# Design review: an antibody Fv against Pam3 gp18

The target was the cyanophage baseplate Pam3 plug gp18 domain-containing protein.

Target sequence: MSQRDYIPIDVDDLPEIFEIELADITFNFGVSYNAVGDFFTVDLYDEDLNPIVLGEKLVLNHRLWAYVNDDRLPAVDLVPMDESGQSTAVNAETFGRTVFLMIDDIDPTDDLSSDDYVGIGEDGGDDDGS

Starting Fv, numbered sequentially along each chain: VH: QVQLQESGPGLVKPSETLSLTCTVSGFSISDYAGHWVRQAPGKGLEWLGVIFPGGNTKYNTPFTSRLTISVDTSKNQFSLKLSSVTAADTAVYYCARNELDYLDHWGQGTLVTVSS VL: EIVLTQSPDFQSVTPKEKVTITCRASQSVDSNLHWYQQKPDQSPKLLIKHATESASGIPSRFSGSGSGTDFTLTINSLEAEDAATYYCQQSEGLPVTFGQGTKLEIK

Here is the predicted structure of the unmutated complex.
């Protein structure tokens, strides 16, 4: 029972840039691992490698680009998930093993960009460092 | 408020083990990585290593055989042990935490002198 | 290991002047470059994160720019309390490395 497809990413090959087709549109993904912070990021480019959004951190159960309003974004939702529910974070111990970047195209009009969704840059501690 | 405080002996004899503790408050060490950085007198900053939430560690290459970083979540502390010290290990030792991949809060530092 | 080279090593400056400090990386660090201020006998204090983003509570006269290998910290209208040593730090890879430091003194 595969409920969702996922983007196959081999963490041993990072950093890597590759083409991907999402909802019939070609993009380029740059996937990187930050060993200092133990987290992964995705850089989003169009087909011609023009940047759209750079440095998106993979956060467990948080939709990529949730607070970004840009018509160039893919028309599908991408969410790091562990369908077993046992992982607590996206890091070197989990990504590509228990946590995968899932493709969720069920509800593209989801308003997950609301104030109750916390993404990169919406963390109340980032400005204060606490 | 977020605070970090180094503690430990300020004088260590050559060939012995330097042992320091960082006590943190205003946050749980189980939620943040803890770093150790040192600065020899009049010199720049040298990164020693990190302990991540969950206990995994990474050490700077020159120290991999001598350095141990550990955490005690029940006391909200993480610690450094550097074995077989020499005069070259004399420095001010800082603990710090990272937010994402930068060191957003630092302790005040403690001078450790390695001398006979 | 990624080497960070700062310029200048030392600068004597007059209050209210614009000061520019550069940091050059031996390989691309993208925007994973941060700046710290260390006043005499104090611990380092975060100024700029990810090349351009001010840390909380940092005066607006401090700004950062650059990406890849060439980065700049700018102090627009220097104040006396800005006399300190400034360090860049990369987080592109382990080991974490710092620049050698730039010491600013007030004339």
């Amino acid at each position: 029972m595969s409920q969702r497809d996922y983007i196959p990413i081999d963490v041993d090959d990072l950093p890597e840039i590759f083409e991907i087709e999402l909802a019939d549109i070609t993009f380029n993904f740059g996937v990187s691992y930050n060993a200092v912070g133990d987290f992964f990021t995705v850089d989003l480019y169009d087909e011609d490698l023009n940047p759209i959004v750079l440095g998106e951190k993979l956060v467990l159960n948080h939709r990529l680009w949730a607070y970004v309003n840009d018509d160039r974004l893919p028309a599908v939702d991408l969410v790091p998930m562990d369908e077993s529910g046992q992982s607590t974070a996206v890091n070197a111990e989990t990504f590509g093993r228990t946590v995968f970047l899932m493709i969720d195209d069920i509800d593209p009009t989801d308003d997950l960009s609301s104030d109750d969704y916390v993404g990169i840059g919406e963390d109340g501690g980032d400005d204060d460092g606490s | 408020q977020v605070q970090l405080q180094e503690s430990g002996p300020g004088l260590v004899k050559p060939s012995e083990t330097l042992s320091l503790t960082c006590t943190v408050s205003g946050f749980s060490i189980s939620d943040y990585a803890g770093h150790w950085v040192r600065q020899a007198p009049g010199k720049g900053l040298e990164w020693l290593g990190v302990i991540f939430p969950g206990g995994n560690t990474k050490y700077n290459t020159p120290f991999t055989s001598r350095l141990t970083i550990s955490v005690d979540t029940s006391k909200n502390q993480f610690s450094l042990k550097l074995s077989s010290v020499t005069a070259a290990d004399t420095a001010v030792y800082y603990c710090a935490r990272n937010e994402l991949d930068y060191l957003d809060h630092w302790g005040q530092g403690t001078l450790v002198t390695v001398s006979s | 290991e990624i080497v960070l080279t700062q310029s200048p090593d030392f600068q004597s400056v007059t209050p209210k002047e614009k000061v520019t400090i550069t940091c050059r990386a031996s390989q691309s660090v993208d925007s994973n470059l941060h700046w710290y201020q260390q006043k005499p006998d104090q611990s380092p204090k975060l100024l700029i994160k990810h090349a351009t983003e001010s840390a909380s509570g940092i005066p607006s006269r401090f700004s950062g720019s650059g990406s890849g290998t060439d980065f700049t910290l700018t102090i627009n209208s220097l104040e006396a309390e800005d006399a300190a040593t400034y360090y860049c730090q990369q987080s592109e890879g382990l080991p974490v490395t710092f620049g050698q430091g730039t010491k600013l003194e007030i004339k």

All structures and binding effects here are model predictions, and experiments might show something different.

## 1. Heavy-chain N56R

Heavy-chain Asn56, in CDR-H2, hydrogen-bonded to Glu93 in a target loop. With N56R in place, the Fv was predicted to outbind the starting design.

Arg56 formed salt bridges with target Asp38 and Glu93 and lay against Glu93. Elsewhere, the backbone of light-chain Ser91 gained a hydrogen bond to target Asn34. A long, positively charged side chain probably suited this site because it could reach both carboxylates. This variant became the current lead.

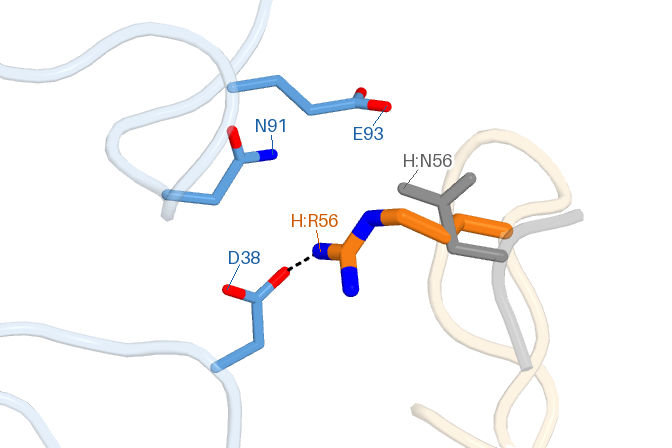
Heavy-chain N56R is shown with the old side chain in gray, the new one in orange, and target Asp38, Asn91 and Glu93 in blue. Throughout, dashed lines are the polar contacts of just the one model drawn; some don't hold up in repeat predictions, and the text doesn't count them.

## 2. Light-chain N32L

Light-chain Asn32, in CDR-L1, only grazed target Asn34. The computed verdict on N32L was that it seemed to help binding.

Leu32 made equally little contact with Asn34, so the contacts did not explain why a nonpolar side chain did better than the amide. The mutation joined heavy-chain N56R in the current lead.

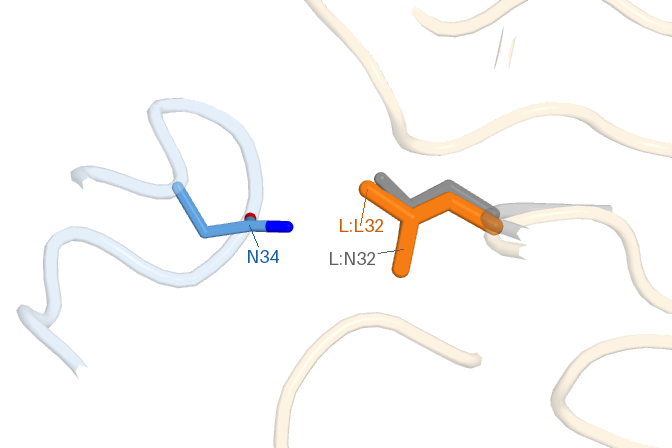
Light-chain N32L is shown beside target Asn34.

## 3. Heavy-chain R56Y

Heavy-chain Arg56 paired with both Asp38 and Glu93 of the target. Were R56Y adopted, the target would be expected to be held far more weakly than by the current lead.

Tyr56 hydrogen-bonded to Asp38 and still rested against Glu93, but both salt bridges were gone. Bulk and a neutral hydroxyl apparently could not replace a positive charge beside two acids. Arg56 stayed.

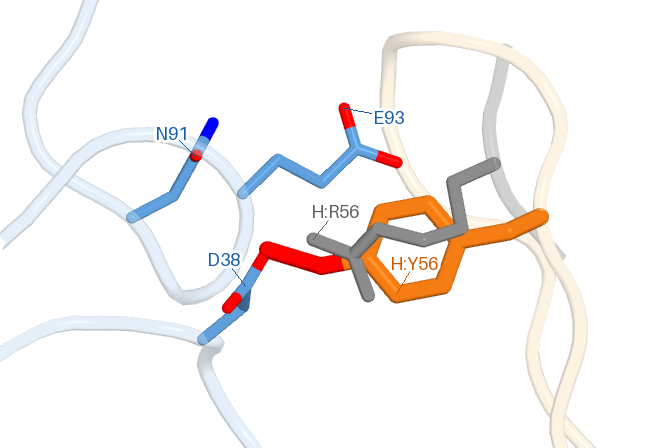
Heavy-chain R56Y is shown with target Asp38, Asn91 and Glu93.

## 4. Light-chain S91Y

Light-chain Ser91, in CDR-L3, sat against target Val36 while its backbone hydrogen-bonded to target Asn34. With S91Y in place, the modelled Fv fell far short of the current lead.

The variant could not be placed reliably on the target, leaving its contacts unknown. A plausible reading was that a phenol ring needed more room than the serine site offered. The mutation was dropped.

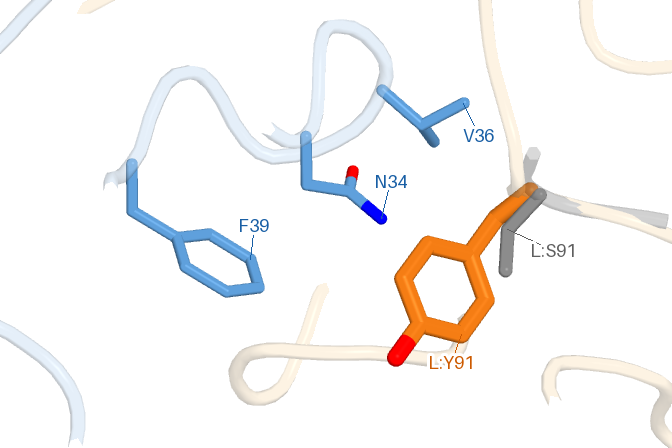
Light-chain S91Y is laid onto the earlier design's pose, with target Asn34, Val36 and Phe39.

## 5. Heavy-chain F52L

The ring of heavy-chain Phe52, in CDR-H2, lay across target Val36, Gly37 and Asp38. In the predictions, F52L seemed to hurt binding badly.

No dependable binding pose emerged. Glycine leaves the backbone exposed, and a flat ring probably covered this stretch of the target better than a smaller, branched leucine could. The current lead kept Phe52.

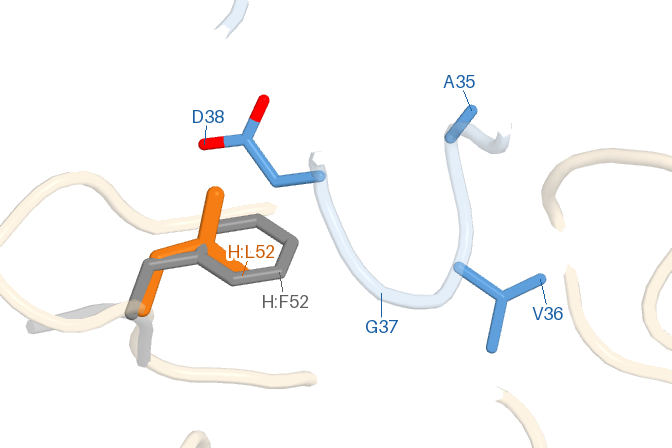
Heavy-chain F52L is laid onto the earlier design's pose, with target Ala35, Val36, Gly37 and Asp38.

## 6. Heavy-chain L100V / light-chain G93L

Heavy-chain Leu100, in CDR-H3, leaned on target Phe39, while light-chain Gly93, in CDR-L3, just brushed target Val36. Were L100V/G93L adopted, the predicted hold on the target would be weaker.

Val100 still met Phe39, and Leu93 added no real contact with Val36. However, the Fv shifted, and heavy-chain Asp101 lost its packing against target Asn34. Either the shorter valine or the loss of glycine's backbone freedom could have caused the move. Neither mutation was kept.

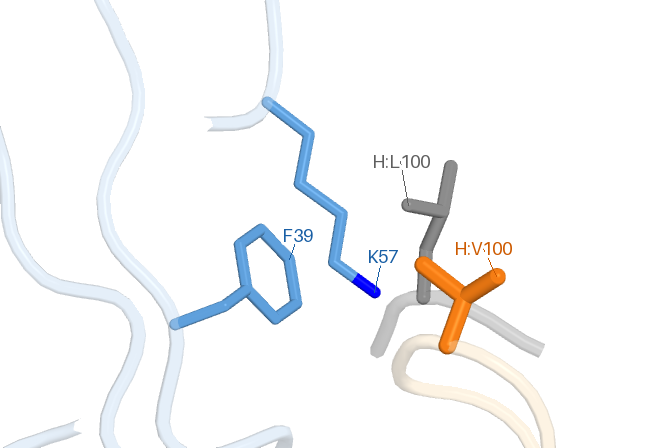
Heavy-chain L100V is shown with target Phe39 and Lys57.

## 7. Heavy-chain F52T / light-chain L94F

Heavy-chain Phe52 covered target Val36 through Asp38, and light-chain Leu94, in CDR-L3, met the same loop at Ala35 and Val36. With F52T/L94F in place, the Fv was predicted to underperform the current lead by a wide margin.

Its position on the target was too uncertain for contacts to be read. Losing the ring at heavy-chain 52 might have been enough, as F52L suggested, so the effect of the larger light-chain Phe94 remained unknown. The current lead was unchanged.

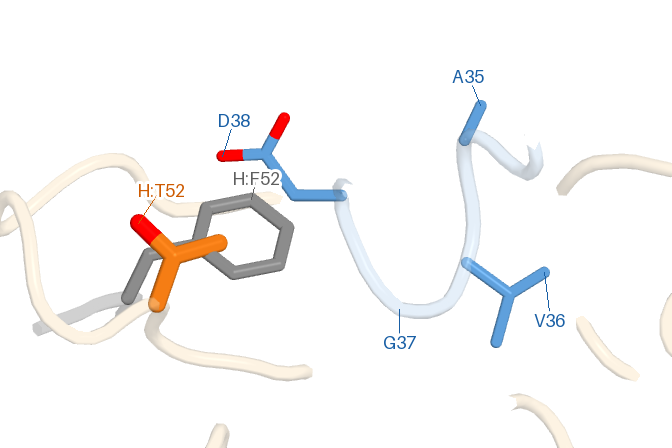
Heavy-chain F52T is shown with target Ala35, Val36, Gly37 and Asp38.

## 8. Heavy-chain H35I / light-chain V96M

Heavy-chain His35, in CDR-H1, had only marginal contact with target Val36, whereas light-chain Val96, in CDR-L3, nestled against it. The computed verdict on H35I/V96M was that it seemed to hurt binding.

Ile35 had no lasting contact with the target, and Met96 stayed against Val36. Heavy-chain Asn98 gained a hydrogen bond to the Val36 backbone, but light-chain Ser91 lost its backbone bond to target Asn34. The pair may have disturbed the fit around this loop, although neither mutation could be singled out. Both were set aside.

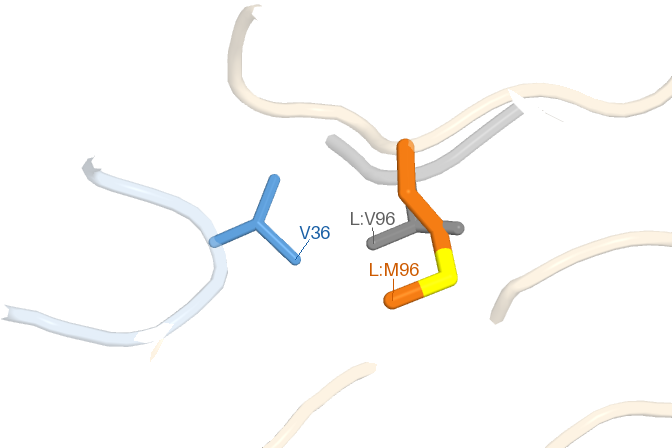
Light-chain V96M is shown beside target Val36.

## 9. Light-chain S91M

Light-chain Ser91 supplied a backbone hydrogen bond to target Asn34 and close contact with target Val36. Were S91M adopted, the expected grip on the target would be much weaker.

The modelling gave no trustworthy pose. Flexible methionine had fared like rigid tyrosine, which suggested that the limit at this position was size. Ser91 was retained.

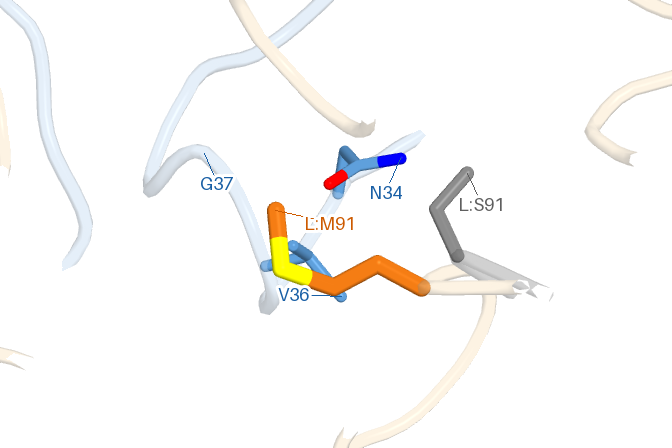
Light-chain S91M is laid onto the earlier design's pose, with target Asn34, Val36 and Gly37.

## 10. Heavy-chain F52S / light-chain L32Y

Heavy-chain Phe52 spanned target Val36, Gly37 and Asp38, while light-chain Leu32 scarcely reached target Asn34. With F52S/L32Y in place, predicted binding fell far below that of the current lead.

No convincing arrangement of the complex was found. Serine offered little of the ring's packing surface, a likely cause given the earlier mutations at heavy-chain 52, though light-chain Tyr32 may also have contributed. Neither mutation went forward.

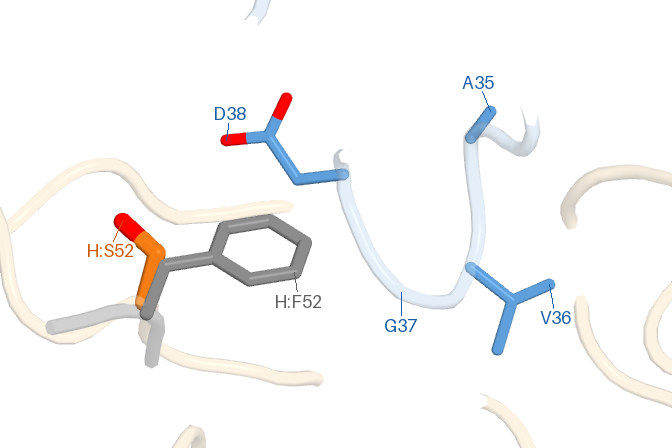
Heavy-chain F52S is shown with target Ala35, Val36, Gly37 and Asp38.

## 11. Heavy-chain R56L/L100I

Heavy-chain Arg56 bridged target Asp38 and Glu93, and heavy-chain Leu100 rested on target Phe39. As modelled, R56L/L100I seemed to weaken binding.

Leu56 only skimmed the two acids, while Ile100 preserved the Phe39 contact. As in variant 8, heavy-chain Asn98 gained a hydrogen bond to the backbone of target Val36, and light-chain Ser91 lost its bond to target Asn34. The missing salt bridges were the likeliest cost, but L100I was not tested alone. The current lead stood.

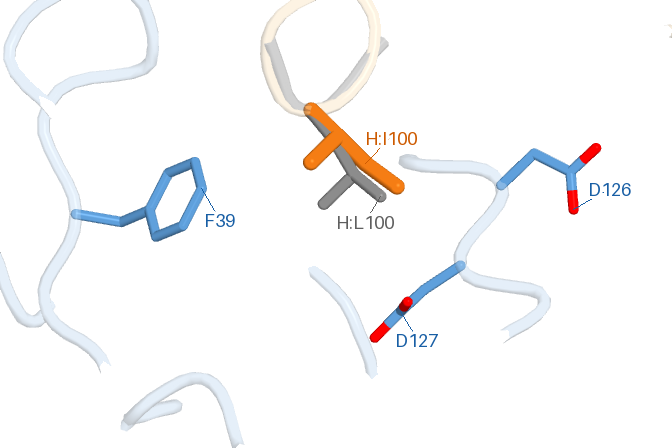
Heavy-chain L100I is shown with target Phe39, Asp126 and Asp127, with the old binder laid onto the new pose.

## 12. Heavy-chain F52Y/N98S

Heavy-chain Phe52 lay over target Val36 through Asp38, and heavy-chain Asn98, in CDR-H3, lightly touched target Val36 and Gly37. Were F52Y/N98S adopted, the predicted hold on the target would be tighter.

Tyr52 packed against Asp38 and hydrogen-bonded to the backbone of target Ala35, while Ser98 made no consistent target contact. Keeping the ring and adding a hydroxyl was a plausible source of the gain, but an indirect effect of N98S could not be excluded. Both mutations entered the current lead.

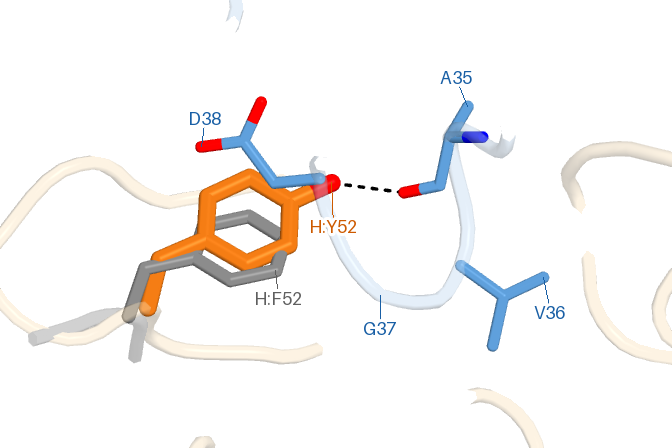
Heavy-chain F52Y is shown with target Ala35, Val36, Gly37 and Asp38.

## 13. Heavy-chain R56S / light-chain L94M

Heavy-chain Arg56 formed salt bridges with target Asp38 and Glu93, and light-chain Leu94 sat against target Ala35 and Val36. With R56S/L94M in place, the Fv was predicted to trail far behind the current lead.

Ser56 hardly reached Glu93, Met94 kept both of the leucine's contacts, and the Fv moved on the target. This pointed to the lost charge and reach at heavy-chain 56, without ruling out a cost from methionine. Both mutations were dropped.

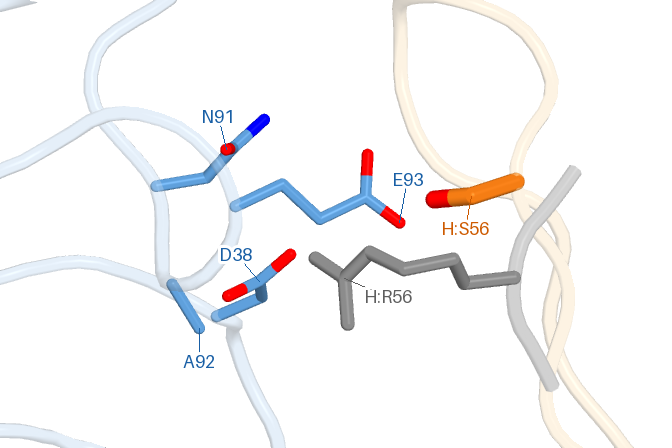
Heavy-chain R56S is shown with target Asp38, Asn91, Ala92 and Glu93.

## 14. Heavy-chain Y52H/R56N

Heavy-chain Tyr52 bonded to the backbone of target Ala35 and rested on target Asp38, while heavy-chain Arg56 paired with Asp38 and Glu93. The computed verdict on Y52H/R56N was that it seemed to hurt binding severely.

The pose changed, with His52 still on Asp38 but now hydrogen-bonded to the backbone of target Val36. Asn56 made only faint contact with the acids. Undoing the mutation of variant 1 probably explained some of the loss, and histidine's share was unresolved. Tyr52 and Arg56 stayed.

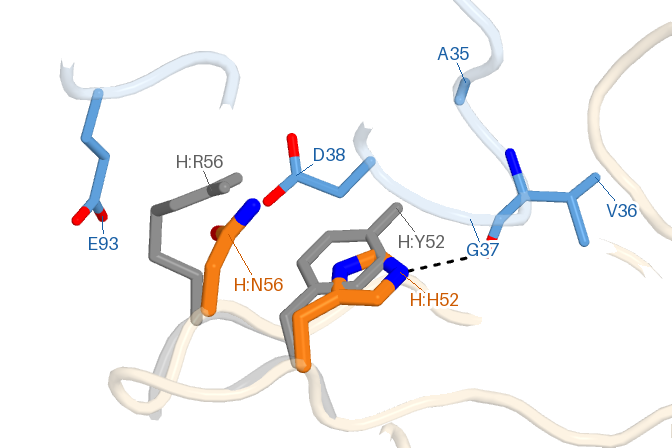
Heavy-chain Y52H/R56N is shown with target Ala35 through Asp38 and Glu93, with the old binder laid onto the new pose.

## 15. Light-chain L94G

Light-chain Leu94 made nonpolar contact with target Ala35 and Val36. Were L94G adopted, the expected hold on the target would be far weaker.

The variant had no well-defined pose. Glycine removed the side chain and may also have loosened CDR-L3, either of which could have spoiled the fit around Val36. Leu94 was retained.

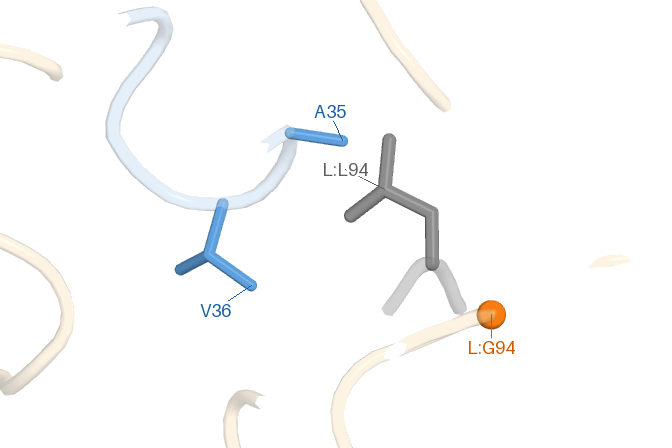
Light-chain L94G is shown with target Ala35 and Val36.

## Overall best and what the predictions favored

Variant 12 ranked best, carrying heavy-chain F52Y/N56R/N98S and light-chain N32L. Its predicted binding was far better than that of the starting design, and its interface was modelled with moderate confidence.

Final Fv: VH: QVQLQESGPGLVKPSETLSLTCTVSGFSISDYAGHWVRQAPGKGLEWLGVIYPGGRTKYNTPFTSRLTISVDTSKNQFSLKLSSVTAADTAVYYCARSELDYLDHWGQGTLVTVSS VL: EIVLTQSPDFQSVTPKEKVTITCRASQSVDSLLHWYQQKPDQSPKLLIKHATESASGIPSRFSGSGSGTDFTLTINSLEAEDAATYYCQQSEGLPVTFGQGTKLEIK

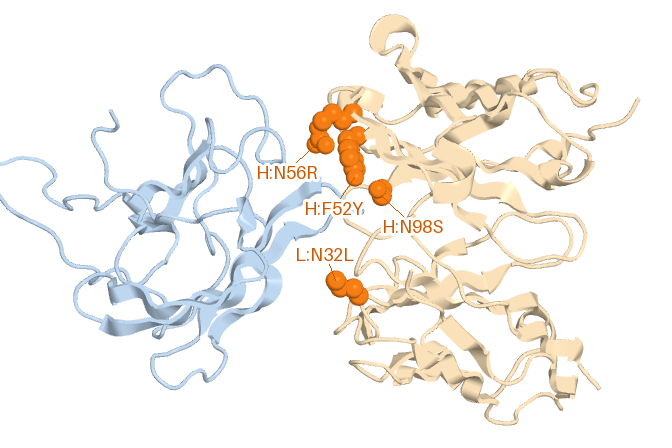
The whole final complex is shown with the target in pale blue, the binder in pale orange, and side chains that differ from the start as orange spheres.

The predictions favored a binder that enclosed target Asn34 through Phe39 and offered a positive charge to target Asp38 and Glu93. Arginine at heavy-chain 56 supplied that charge. Heavy-chain 52 did best with a six-membered aromatic ring, particularly tyrosine, although that was tested only alongside N98S. In CDR-H3, heavy-chain Leu100 packed against target Phe39 and Lys57. Heavy-chain Asp101, which was never varied, hydrogen-bonded to target Asn34 and also contacted Val36 and Phe39.

Around target Val36, the preferred light-chain residues were a small Ser91 and the aliphatic Leu94 and Val96. Light-chain Leu32 was also favored, for no evident structural reason.

The predictions argued most clearly against a neutral residue at heavy-chain 56, loss of the ring at heavy-chain 52, bulk at light-chain 91 and glycine at light-chain 94. The evidence against mutations at heavy-chain 35 and 100 and light-chain 93 and 96 was weaker, since each was tested only as half of a pair.